# Antibody variants against a MarR family regulator

The target was a DNA-binding MarR family transcriptional regulator from Actinomycetota. Its site combined helices, short strands and loops, with charged side chains surrounding small nonpolar patches.

Target: MKSEWESADDSPGFLLWRVTLAWQRAMRTALAPHDLTHVQFVLLMSTWWLVEHDGPPTQQAVADHAGTDPMMTSQVLRKLADRDLLVRRADPADARARRLDLTAAGRDLLTGALADVERADREYFAAAGEDVAALVRGLRKLA

Starting antibody Fv: VH: QVQLVQSGAEVKKPGASVKVSCKAFGYTFTDYHIHWVRQAPGQGLEWVGWIRPDSGVKPYAQKFQGRVTMTRDTSISTAYMELSRLRSDDTAVYYCARFDVIFSILDIWGQGTMVTVSS VL: DIQMTQSPSSVSASVGDRVTIACRASESIRNYLNWYQQRPGKAPQLLIYAADTLESGVPSRFSGSGSGTDFTLTINSLQPEDFATYYCQQGYGLPLTFGGGTKLEIK

The predicted pose of the binder on its target:
Amino acid sequence: MKSEWESADDSPGFLLWRVTLAWQRAMRTALAPHDLTHVQFVLLMSTWWLVEHDGPPTQQAVADHAGTDPMMTSQVLRKLADRDLLVRRADPADARARRLDLTAAGRDLLTGALADVERADREYFAAAGEDVAALVRGLRKLA
Amino acid sequence: QVQLVQSGAEVKKPGASVKVSCKAFGYTFTDYHIHWVRQAPGQGLEWVGWIRPDSGVKPYAQKFQGRVTMTRDTSISTAYMELSRLRSDDTAVYYCARFDVIFSILDIWGQGTMVTVSS
Amino acid sequence: DIQMTQSPSSVSASVGDRVTIACRASESIRNYLNWYQQRPGKAPQLLIYAADTLESGVPSRFSGSGSGTDFTLTINSLQPEDFATYYCQQGYGLPLTFGGGTKLEIK
């Protein structure tokens, strides 16, 4: 079997896989003091962003924004609600609709977690040095 | 009827500790959080901290970090606040209040417990 | 922390007067603004939550308005029992924070 790459380190796909695993480990370490998984953090961030820009979202809007599976999104949001980090309220304009918002505790936790995640992200990508800007440009084309 | 009943007034010397109780009546104690707010004589209201039912995280105002402990006993529907290494500027009325997380309100307040710290 | 600035610190008024109390947040708290009444020697009591919603049993002479950073409590046609201290409180972030209070005194 012969690969078109001279080594695994020349494959963009293999490098992406390795970088993703290492980066996720860094994210988990940054989030551990907050007792948050990475997906919990992502869903809190997505909810906060949508509230601030579009108003209180539905669960489907959060799933769409985060790029996460709707069933898994529902389960994780329920766990966050059980921790009193977010609430689901009836829409005053439509009693059948449920709208999400963060609680005071959820916003406080997210603020601390975001600062730690952003620091960990900077530290992780520091190894790329001057190449970070080129990396970001390449990733934007693929996203 | 829904109410919170607090323990009686305390007089303490600097360096001592005080433990204030707050017993809930007329509602399911574990459905609501308990917040603690204090008021020095002639002064405004100052948030001290709160107890969550299930996470073990107990955020306190930064000025109380390391001196305050909040606990509860669900078998008797009672919350406690303990403040250690008391100073004269801890003299205040200490209130417990029921917190509704959905509306972010302190809807039921205890009668208050006066804690006087004097040498 | 979200700082709450309340004005005036005191008001002298007569029975029947209309009084307006202001509360300003240091950052947007949307409508997570509550008002409390504290009579001398008593615990605070919730009057208004969500900026403009009266708590059950609160007389209609009380009203609240505002959103974002600027909020107002209005008391129409003051009654003798309304002479108390009033506090605003934000429920948007932790720590929960209160305004400095407005003491409403009989003239």
């Amino acid at each position: 079997m012969k690969s078109e790459w001279e080594s695994a380190d020349d494959s963009p796909g293999f490098l992406l896989w390795r970088v993703t695993l290492a980066w996720q480990r860094a994210m988990r370490t940054a989030l551990a003091p907050h007792d948050l998984t990475h997906v919990q953090f992502v869903l809190l961030m997505s909810t906060w962003w949508l509230v601030e820009h579009d108003g209180p979202p539905t669960q489907q809007a959060v799933a769409d924004h985060a790029g996460t599976d709707p069933m898994m999104t529902s389960q994780v949001l329920r766990k966050l609600a059980d921790r009193d980090l977010l609430v689901r309220r009836a829409d005053p304009a439509d009693a059948r609709a449920r709208r999400l918002d963060l609680t005071a505790a959820g916003r406080d936790l997210l603020t601390g977690a975001l600062a730690d995640v952003e620091r960990a992200d900077r530290e992780y990508f520091a190894a790329a040095g001057e190449d970070v800007a080129a990396l970001v440009r390449g990733l934007r084309k693929l996203a | 009827q829904v109410q919170l009943v607090q323990s009686g007034a305390e007089v303490k010397k600097p360096g001592a500790s005080v433990k204030v109780s707050c017993k809930a009546f007329g509602y399911t104690f574990t459905d609501y959080h308990i917040h603690w707010v204090r008021q020095a004589p002639g002064q405004g209201l100052e948030w001290v901290g709160w107890i969550r039912p299930d996470s073990g995280v107990k955020p306190y105002a930064q000025k109380f970090q390391g001196r305050v402990t909040m606990t509860r006993d669900t078998s008797i529907s009672t919350a406690y606040m303990e403040l250690s290494r008391l100073r004269s500027d801890d003299t205040a009325v200490y209130y417990c209040a029921r917190f509704d997380v959905i509306f972010s309100i302190l809807d039921i307040w205890g009668q208050g417990t006066m804690v006087t710290v004097s040498s | 922390d979200i700082q709450m600035t309340q004005s005036p610190s005191s008001v002298s008024a007569s029975v029947g007067d209309r009084v307006t109390i202001a509360c300003r947040a240091s950052e947007s708290i949307r409508n997570y603004l509550n008002w409390y009444q504290q009579r001398p020697g008593k615990a605070p009591q919730l009057l208004i939550y969500a900026a403009d919603t009266l708590e059950s049993g609160v007389p209609s002479r009380f009203s609240g308005s505002g959103s974002g950073t600027d909020f107002t409590l209005t008391i129409n046609s003051l009654q003798p029992e309304d002479f108390a201290t009033y506090y605003c409180q934000q429920g948007y972030g932790l720590p929960l924070t209160f305004g400095g209070g407005t003491k409403l005194e009989i003239k």

All structures and binding effects here were computed, and none was measured. The prefixes H: and L: mark the antibody's heavy and light chains, each numbered sequentially, and unprefixed residues belong to the target. Each candidate was built on and compared with the reference, the best design up to that point.

Initially, the heavy chain touched Arg83, Asp84, Arg89, Thr103 and Ala105. The light chain reached Glu52, Arg89, Asp101 and the helical stretch from Ala104 to Asp108.

## H:W50P and L:G93A

When it came to H:W50P with L:G93A, predicted binding got worse. H:Trp50 had rested against Ala105, while L:Gly93 had grazed Ala104. The candidate could not be placed reliably. Proline may have distorted the start of CDR-H2, but neither change was tested alone.

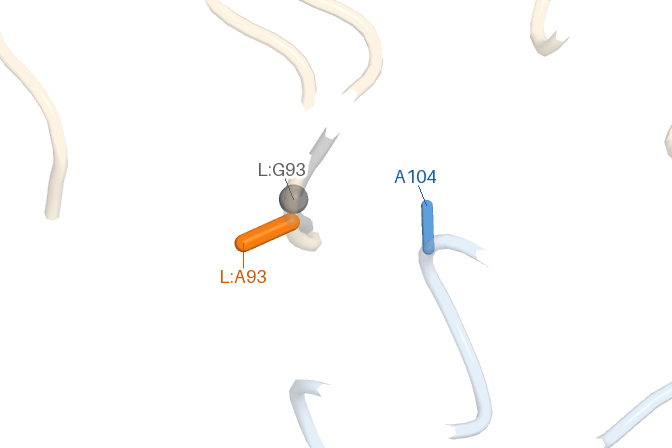
L:G93A is shown near Ala104, with the old residue gray, the new side chain orange and the target blue. Each close-up shows one of several predicted models, with close polar atoms joined by dashes; the text follows the consensus of the predictions, so the two can differ.

## H:R52H

The short version for H:R52H: likely no change in binding. Arginine had lain against Arg83 and hydrogen-bonded to its backbone. Histidine bonded to Asp84 instead, apparently an even trade, and was not kept.

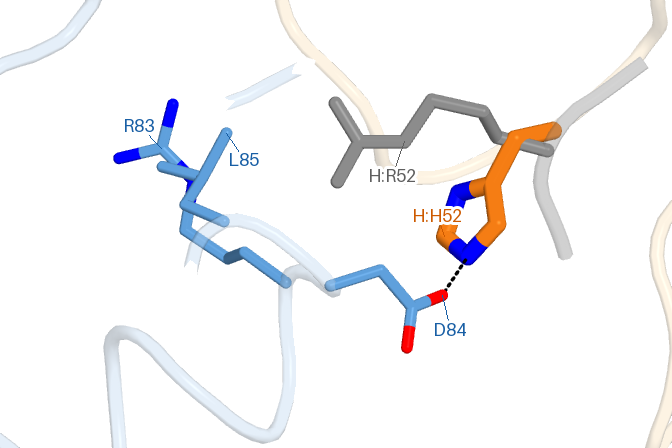
H:R52H is shown beside Arg83, Asp84 and Leu85.

## L:Y92Q

L:Y92Q was predicted to destabilize the complex. In CDR-L3, L:Tyr92 had hydrogen-bonded to Glu52 and held Arg107 through packing and a bond from its own backbone. Glutamine gave no dependable pose, perhaps because it could not match tyrosine's reach and shape.

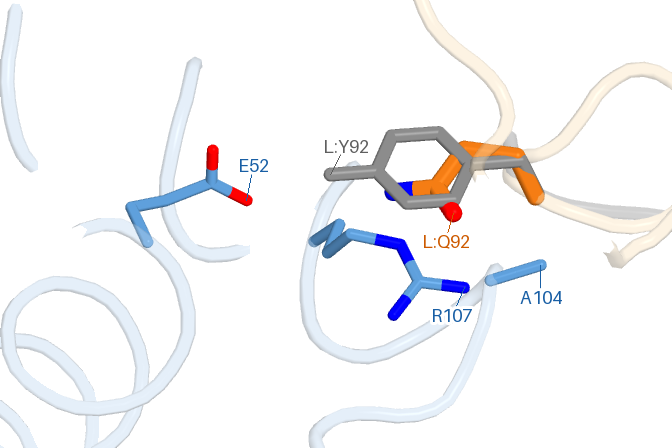
L:Y92Q is laid onto the reference pose, with Glu52, Ala104 and Arg107.

## H:R52E and L:Y92W

With H:R52E and L:Y92W, modelled binding got worse. The changes replaced both the arginine touching Arg83 and the tyrosine linking Glu52 to Arg107. No trustworthy pose emerged, and this pairing alone could not apportion the loss.

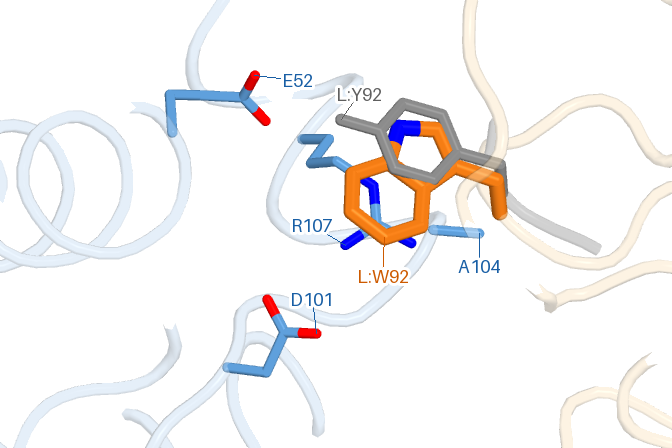
L:Y92W is overlaid on the reference pose near Glu52, Asp101, Ala104 and Arg107.

## H:H33R

The short version for H:H33R: likely worse binding. H:His33 in CDR-H1 had hydrogen-bonded to Asp84. Arginine seemed a natural partner for a carboxylate, yet the antibody's placement became uncertain, suggesting that fit mattered more here than charge.

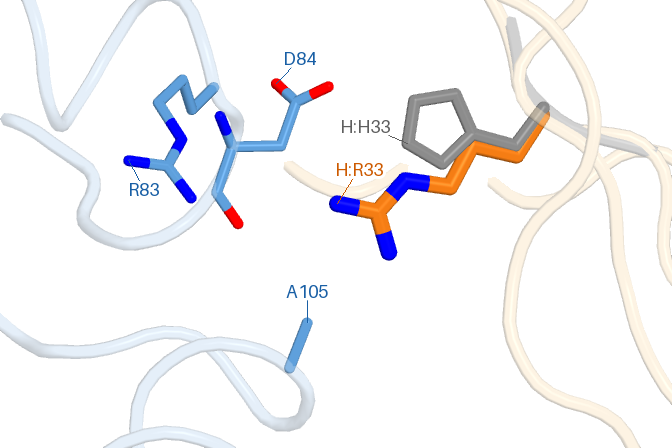
H:H33R is laid onto the reference pose beside Arg83, Asp84 and Ala105.

## L:Y92W

The computed outcome of L:Y92W alone was a less stable complex. Tryptophan kept an aromatic surface but was bulkier and lacked the hydroxyl suited to Glu52. With no reliable pose, that explanation remained an inference.

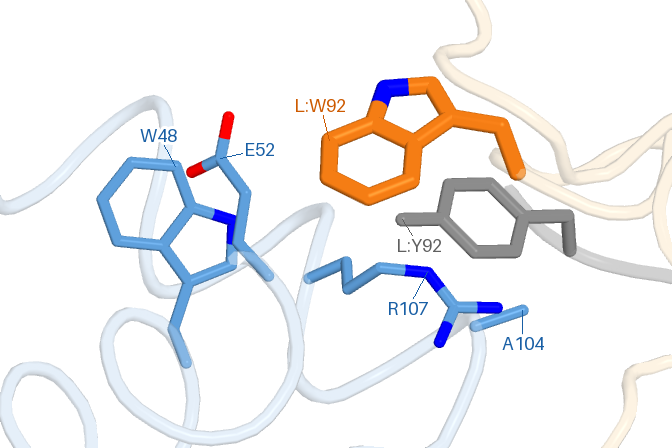
L:Y92W is shown among Trp48, Glu52, Ala104 and Arg107.

## H:D54H and L:L94H

As for H:D54H with L:L94H, predicted binding weakened. H:Asp54 had made no lasting contact, whereas L:Leu94 had nestled against Ala104, Ala105 and Asp108. A polar ring might have suited those alanines poorly, but the pose was unresolved and either change could have contributed.

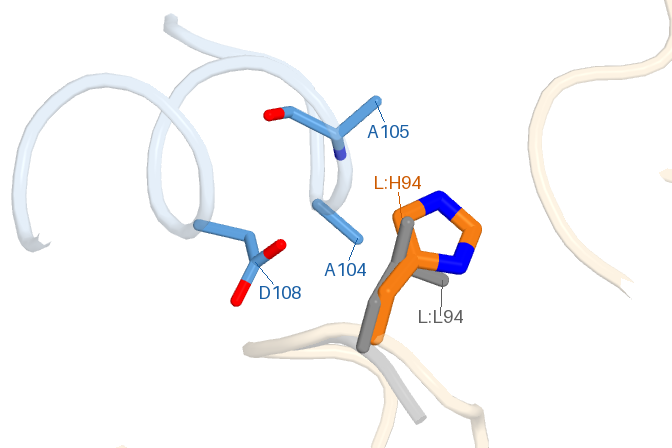
L:L94H is shown with Ala104, Ala105 and Asp108.

## L:G93M

The short version for L:G93M: likely better binding. Where glycine had only brushed Ala104, methionine lay against Arg107 and Asp108, and neighboring L:Leu94 gained a backbone-to-backbone hydrogen bond with Ala104. The flexible, nonpolar side chain probably covered the carbon stems of those charged residues. This candidate became the reference.

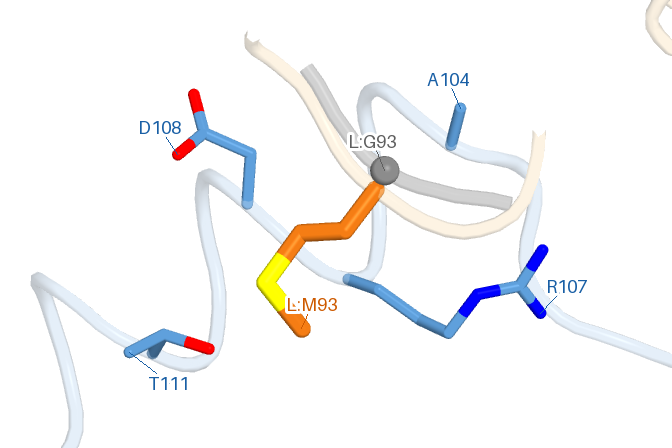
L:G93M is shown beside Ala104, Arg107, Asp108 and Thr111.

## H:I102Q

H:I102Q was predicted to stabilize the complex. This CDR-H3 position already bonded to Arg89 through its backbone. Glutamine preserved that bond, added a side-chain hydrogen bond to Arg89 and packed against Val87. Its carbon stem and amide tip seemed to suit a strand with both nonpolar and charged groups, and the change was carried forward.

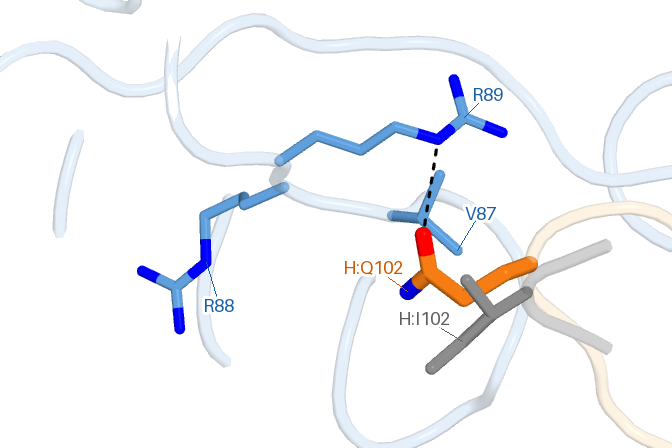
H:I102Q is shown along Val87, Arg88 and Arg89.

## H:W50I

When it came to H:W50I, predicted binding stayed about where it was. Isoleucine gave up tryptophan's contact with Ala105. Meanwhile H:Asp54 gained packing and a salt bridge with Arg83, and H:Ser55 hydrogen-bonded to Asp35, possibly compensating. The reference kept tryptophan.

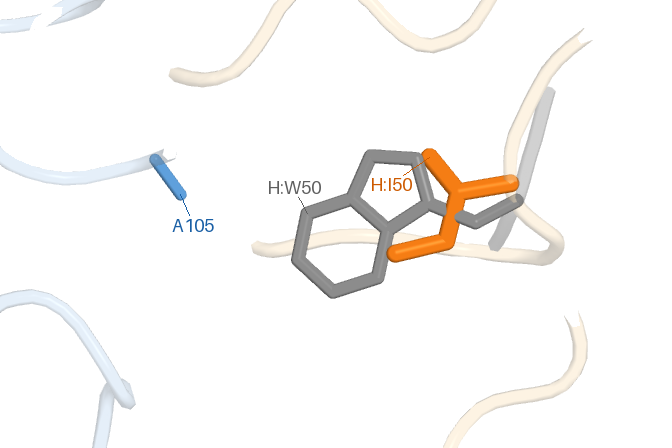
H:W50I is shown near Ala105.

## L:R30D and L:Y32Q

The short version for L:R30D with L:Y32Q: likely far worse binding. In CDR-L1, L:Arg30 had touched Val51 and formed a salt bridge with Asp101, despite the nearby positive Arg107. Aspartate lost those contacts and sat near the negative Glu52.

L:Tyr32 had hydrogen-bonded to Arg89 and Asp101 and leaned on Arg107, whereas glutamine scarcely reached Asp101 and Arg107. The antibody also shifted. Losing the hold on Asp101 was a plausible cause, though the changes were not separated.

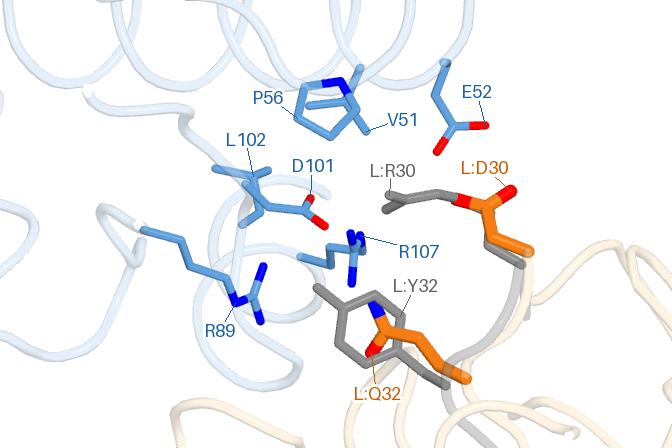
L:R30D and L:Y32Q are shown with Val51, Glu52, Arg89, Asp101 and Arg107.

## H:S104N

The modelled outcome of H:S104N was a less stable complex. Serine in CDR-H3 had skimmed Ala104, and asparagine made similarly faint contact with Thr103 and Ala104. The contacts did not explain the loss.

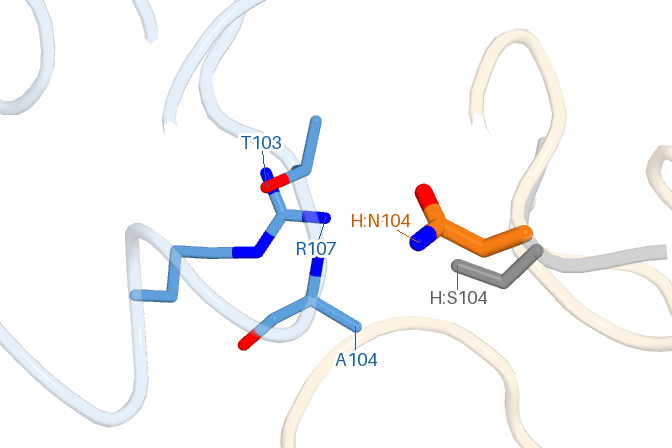
H:S104N is shown near Thr103, Ala104 and Arg107.

## H:R52L and H:D54E

With H:R52L and H:D54E, expected binding stayed roughly level. In this reference, H:Arg52 packed against Arg83, bonded to the backbones of Asp82 and Arg83, and formed a salt bridge with Asp84. Leucine maintained none of this, while glutamate settled against Arg83, which aspartate had only grazed. That may have offset the loss, but neither change was retained.

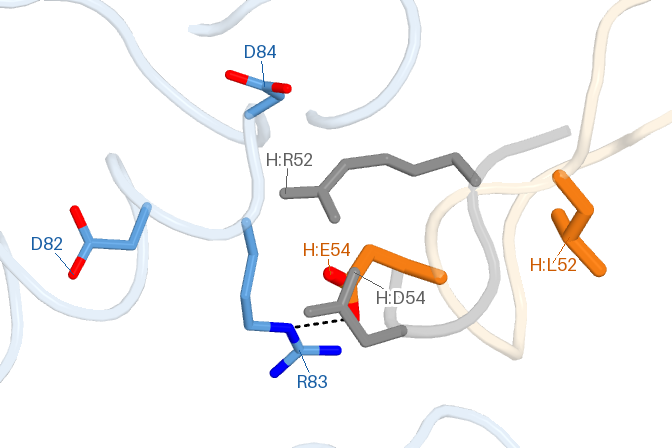
H:R52L and H:D54E are shown beside Asp82, Arg83 and Asp84.

## H:H33N and L:M93K

The short version for H:H33N with L:M93K: likely much worse binding. Histidine had bonded to Asp84, and methionine had covered Arg107 and Asp108. Asparagine may have fallen short of Asp84, or lysine may have been repelled by Arg107, but there was no credible pose to check either idea against.

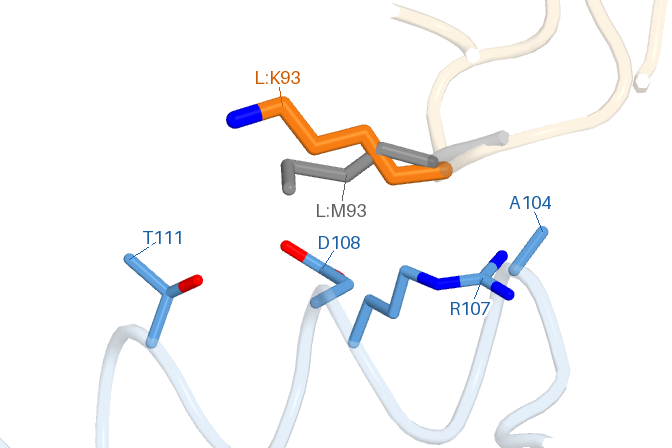
L:M93K is overlaid on the reference pose with Ala104, Arg107, Asp108 and Thr111.

## H:R52Y and H:L106F

Together, H:R52Y and H:L106F were predicted to stabilize the complex. Of arginine's contacts, tyrosine kept only the bond to the Arg83 backbone. Neither H:Leu106 nor H:Phe106 touched the target consistently. Elsewhere, H:Asp54 gained a salt bridge with Arg83, and the H:Lys58 backbone bonded to Asp108. The benefit may have come indirectly, through loop positioning, and could not be assigned to either change. Both entered the reference.

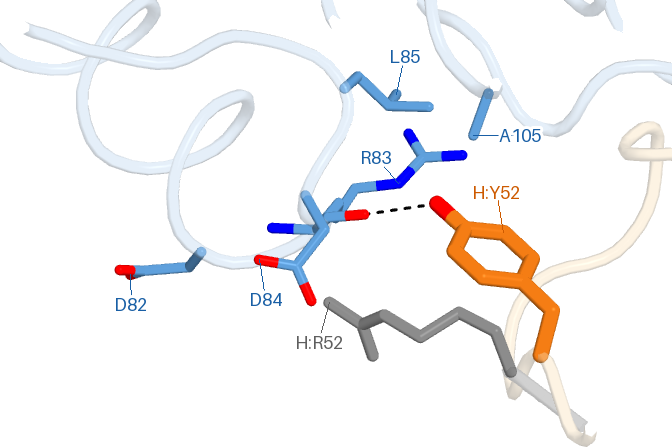
H:R52Y is shown with Asp82, Arg83, Asp84, Leu85 and Ala105.

## H:Q102I

As for H:Q102I, computed binding got worse. Isoleucine kept the backbone bond to Arg89 and packed against it, but lost the side-chain hydrogen bond and the Val87 contact. The bond from H:Lys58 to Asp108 also disappeared. Glutamine, now favored in both backgrounds, stayed.

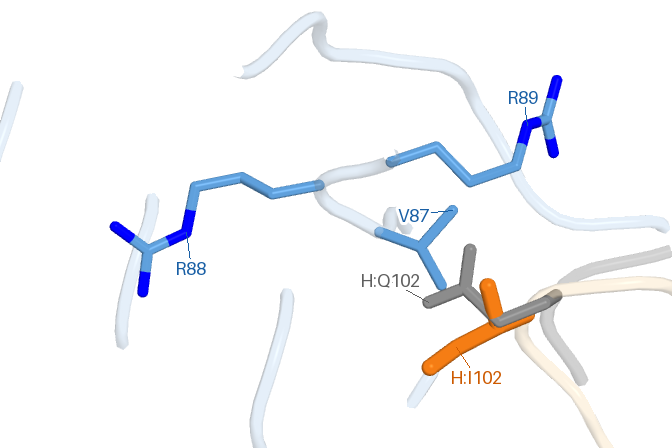
H:Q102I is shown alongside Val87, Arg88 and Arg89.

## L:Y92E

The short version for L:Y92E: likely worse binding. Glutamate retained the packing and backbone bond with Arg107 and added a salt bridge, while the L:Gly91 backbone also bonded to Arg107. However, the hydrogen bond to Glu52 gave way to neighboring negative charges. L:Met93 also lost its packing against Asp108, as did L:Leu94 against Ala105. These costs apparently outweighed the new bonds.

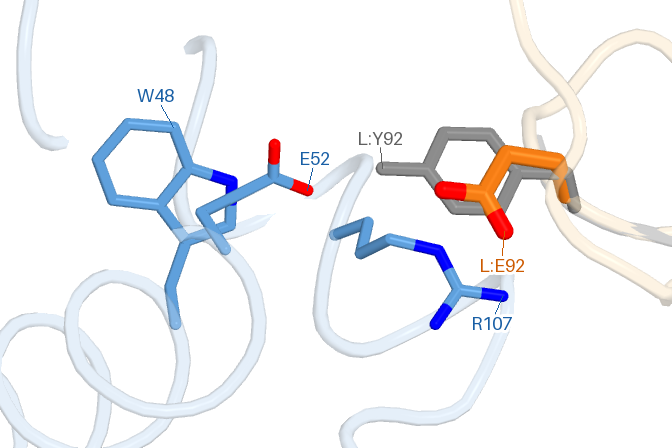
L:Y92E is shown with Trp48, Glu52 and Arg107.

## The resulting design

The best design carried L:G93M, H:I102Q, H:R52Y and H:L106F. Its interface was modelled with confidence, and its predicted binding was far better than that of the starting antibody.

Final sequence: VH: QVQLVQSGAEVKKPGASVKVSCKAFGYTFTDYHIHWVRQAPGQGLEWVGWIYPDSGVKPYAQKFQGRVTMTRDTSISTAYMELSRLRSDDTAVYYCARFDVQFSIFDIWGQGTMVTVSS VL: DIQMTQSPSSVSASVGDRVTIACRASESIRNYLNWYQQRPGKAPQLLIYAADTLESGVPSRFSGSGSGTDFTLTINSLQPEDFATYYCQQGYMLPLTFGGGTKLEIK

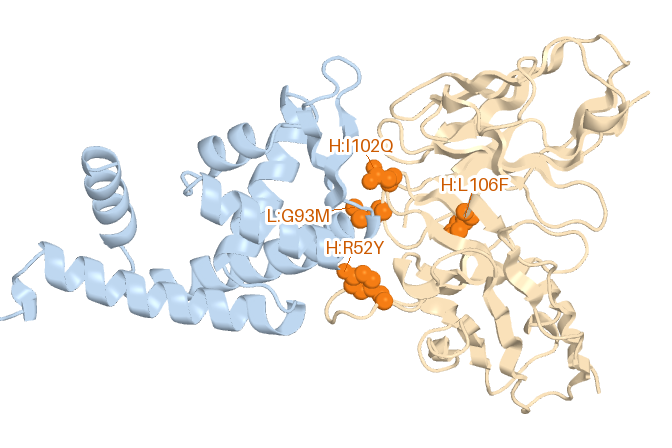
The whole complex is shown with the target pale blue, the antibody pale orange and the side chains changed from the start as orange spheres.

## What this target wanted from a binder

On the light chain, the predictions favored L:Tyr92 spanning Glu52 and Arg107, followed by nonpolar L:Met93 and L:Leu94 against the helix. They also favored keeping positive L:Arg30 and hydrogen-bonding L:Tyr32 together at Asp101.

On the heavy chain, they favored a compact hydrogen-bond partner for Asp84, H:His33, and an amide reaching Arg89 beside Val87, H:Gln102. CDR-H2 was more tolerant at H:50 and H:52, although H:Tyr52 paired with H:Phe106 did best.

The predictions argued against glutamine, tryptophan or glutamate at L:92, arginine at H:33 and asparagine at H:104. Proline at H:50, an acid at L:30, lysine at L:93 and histidine at L:94 were suspect too, though tested only in pairs. Matching a nearby charge was not enough: the models favored side chains that also suited the surrounding charges and preserved their neighbors' packing.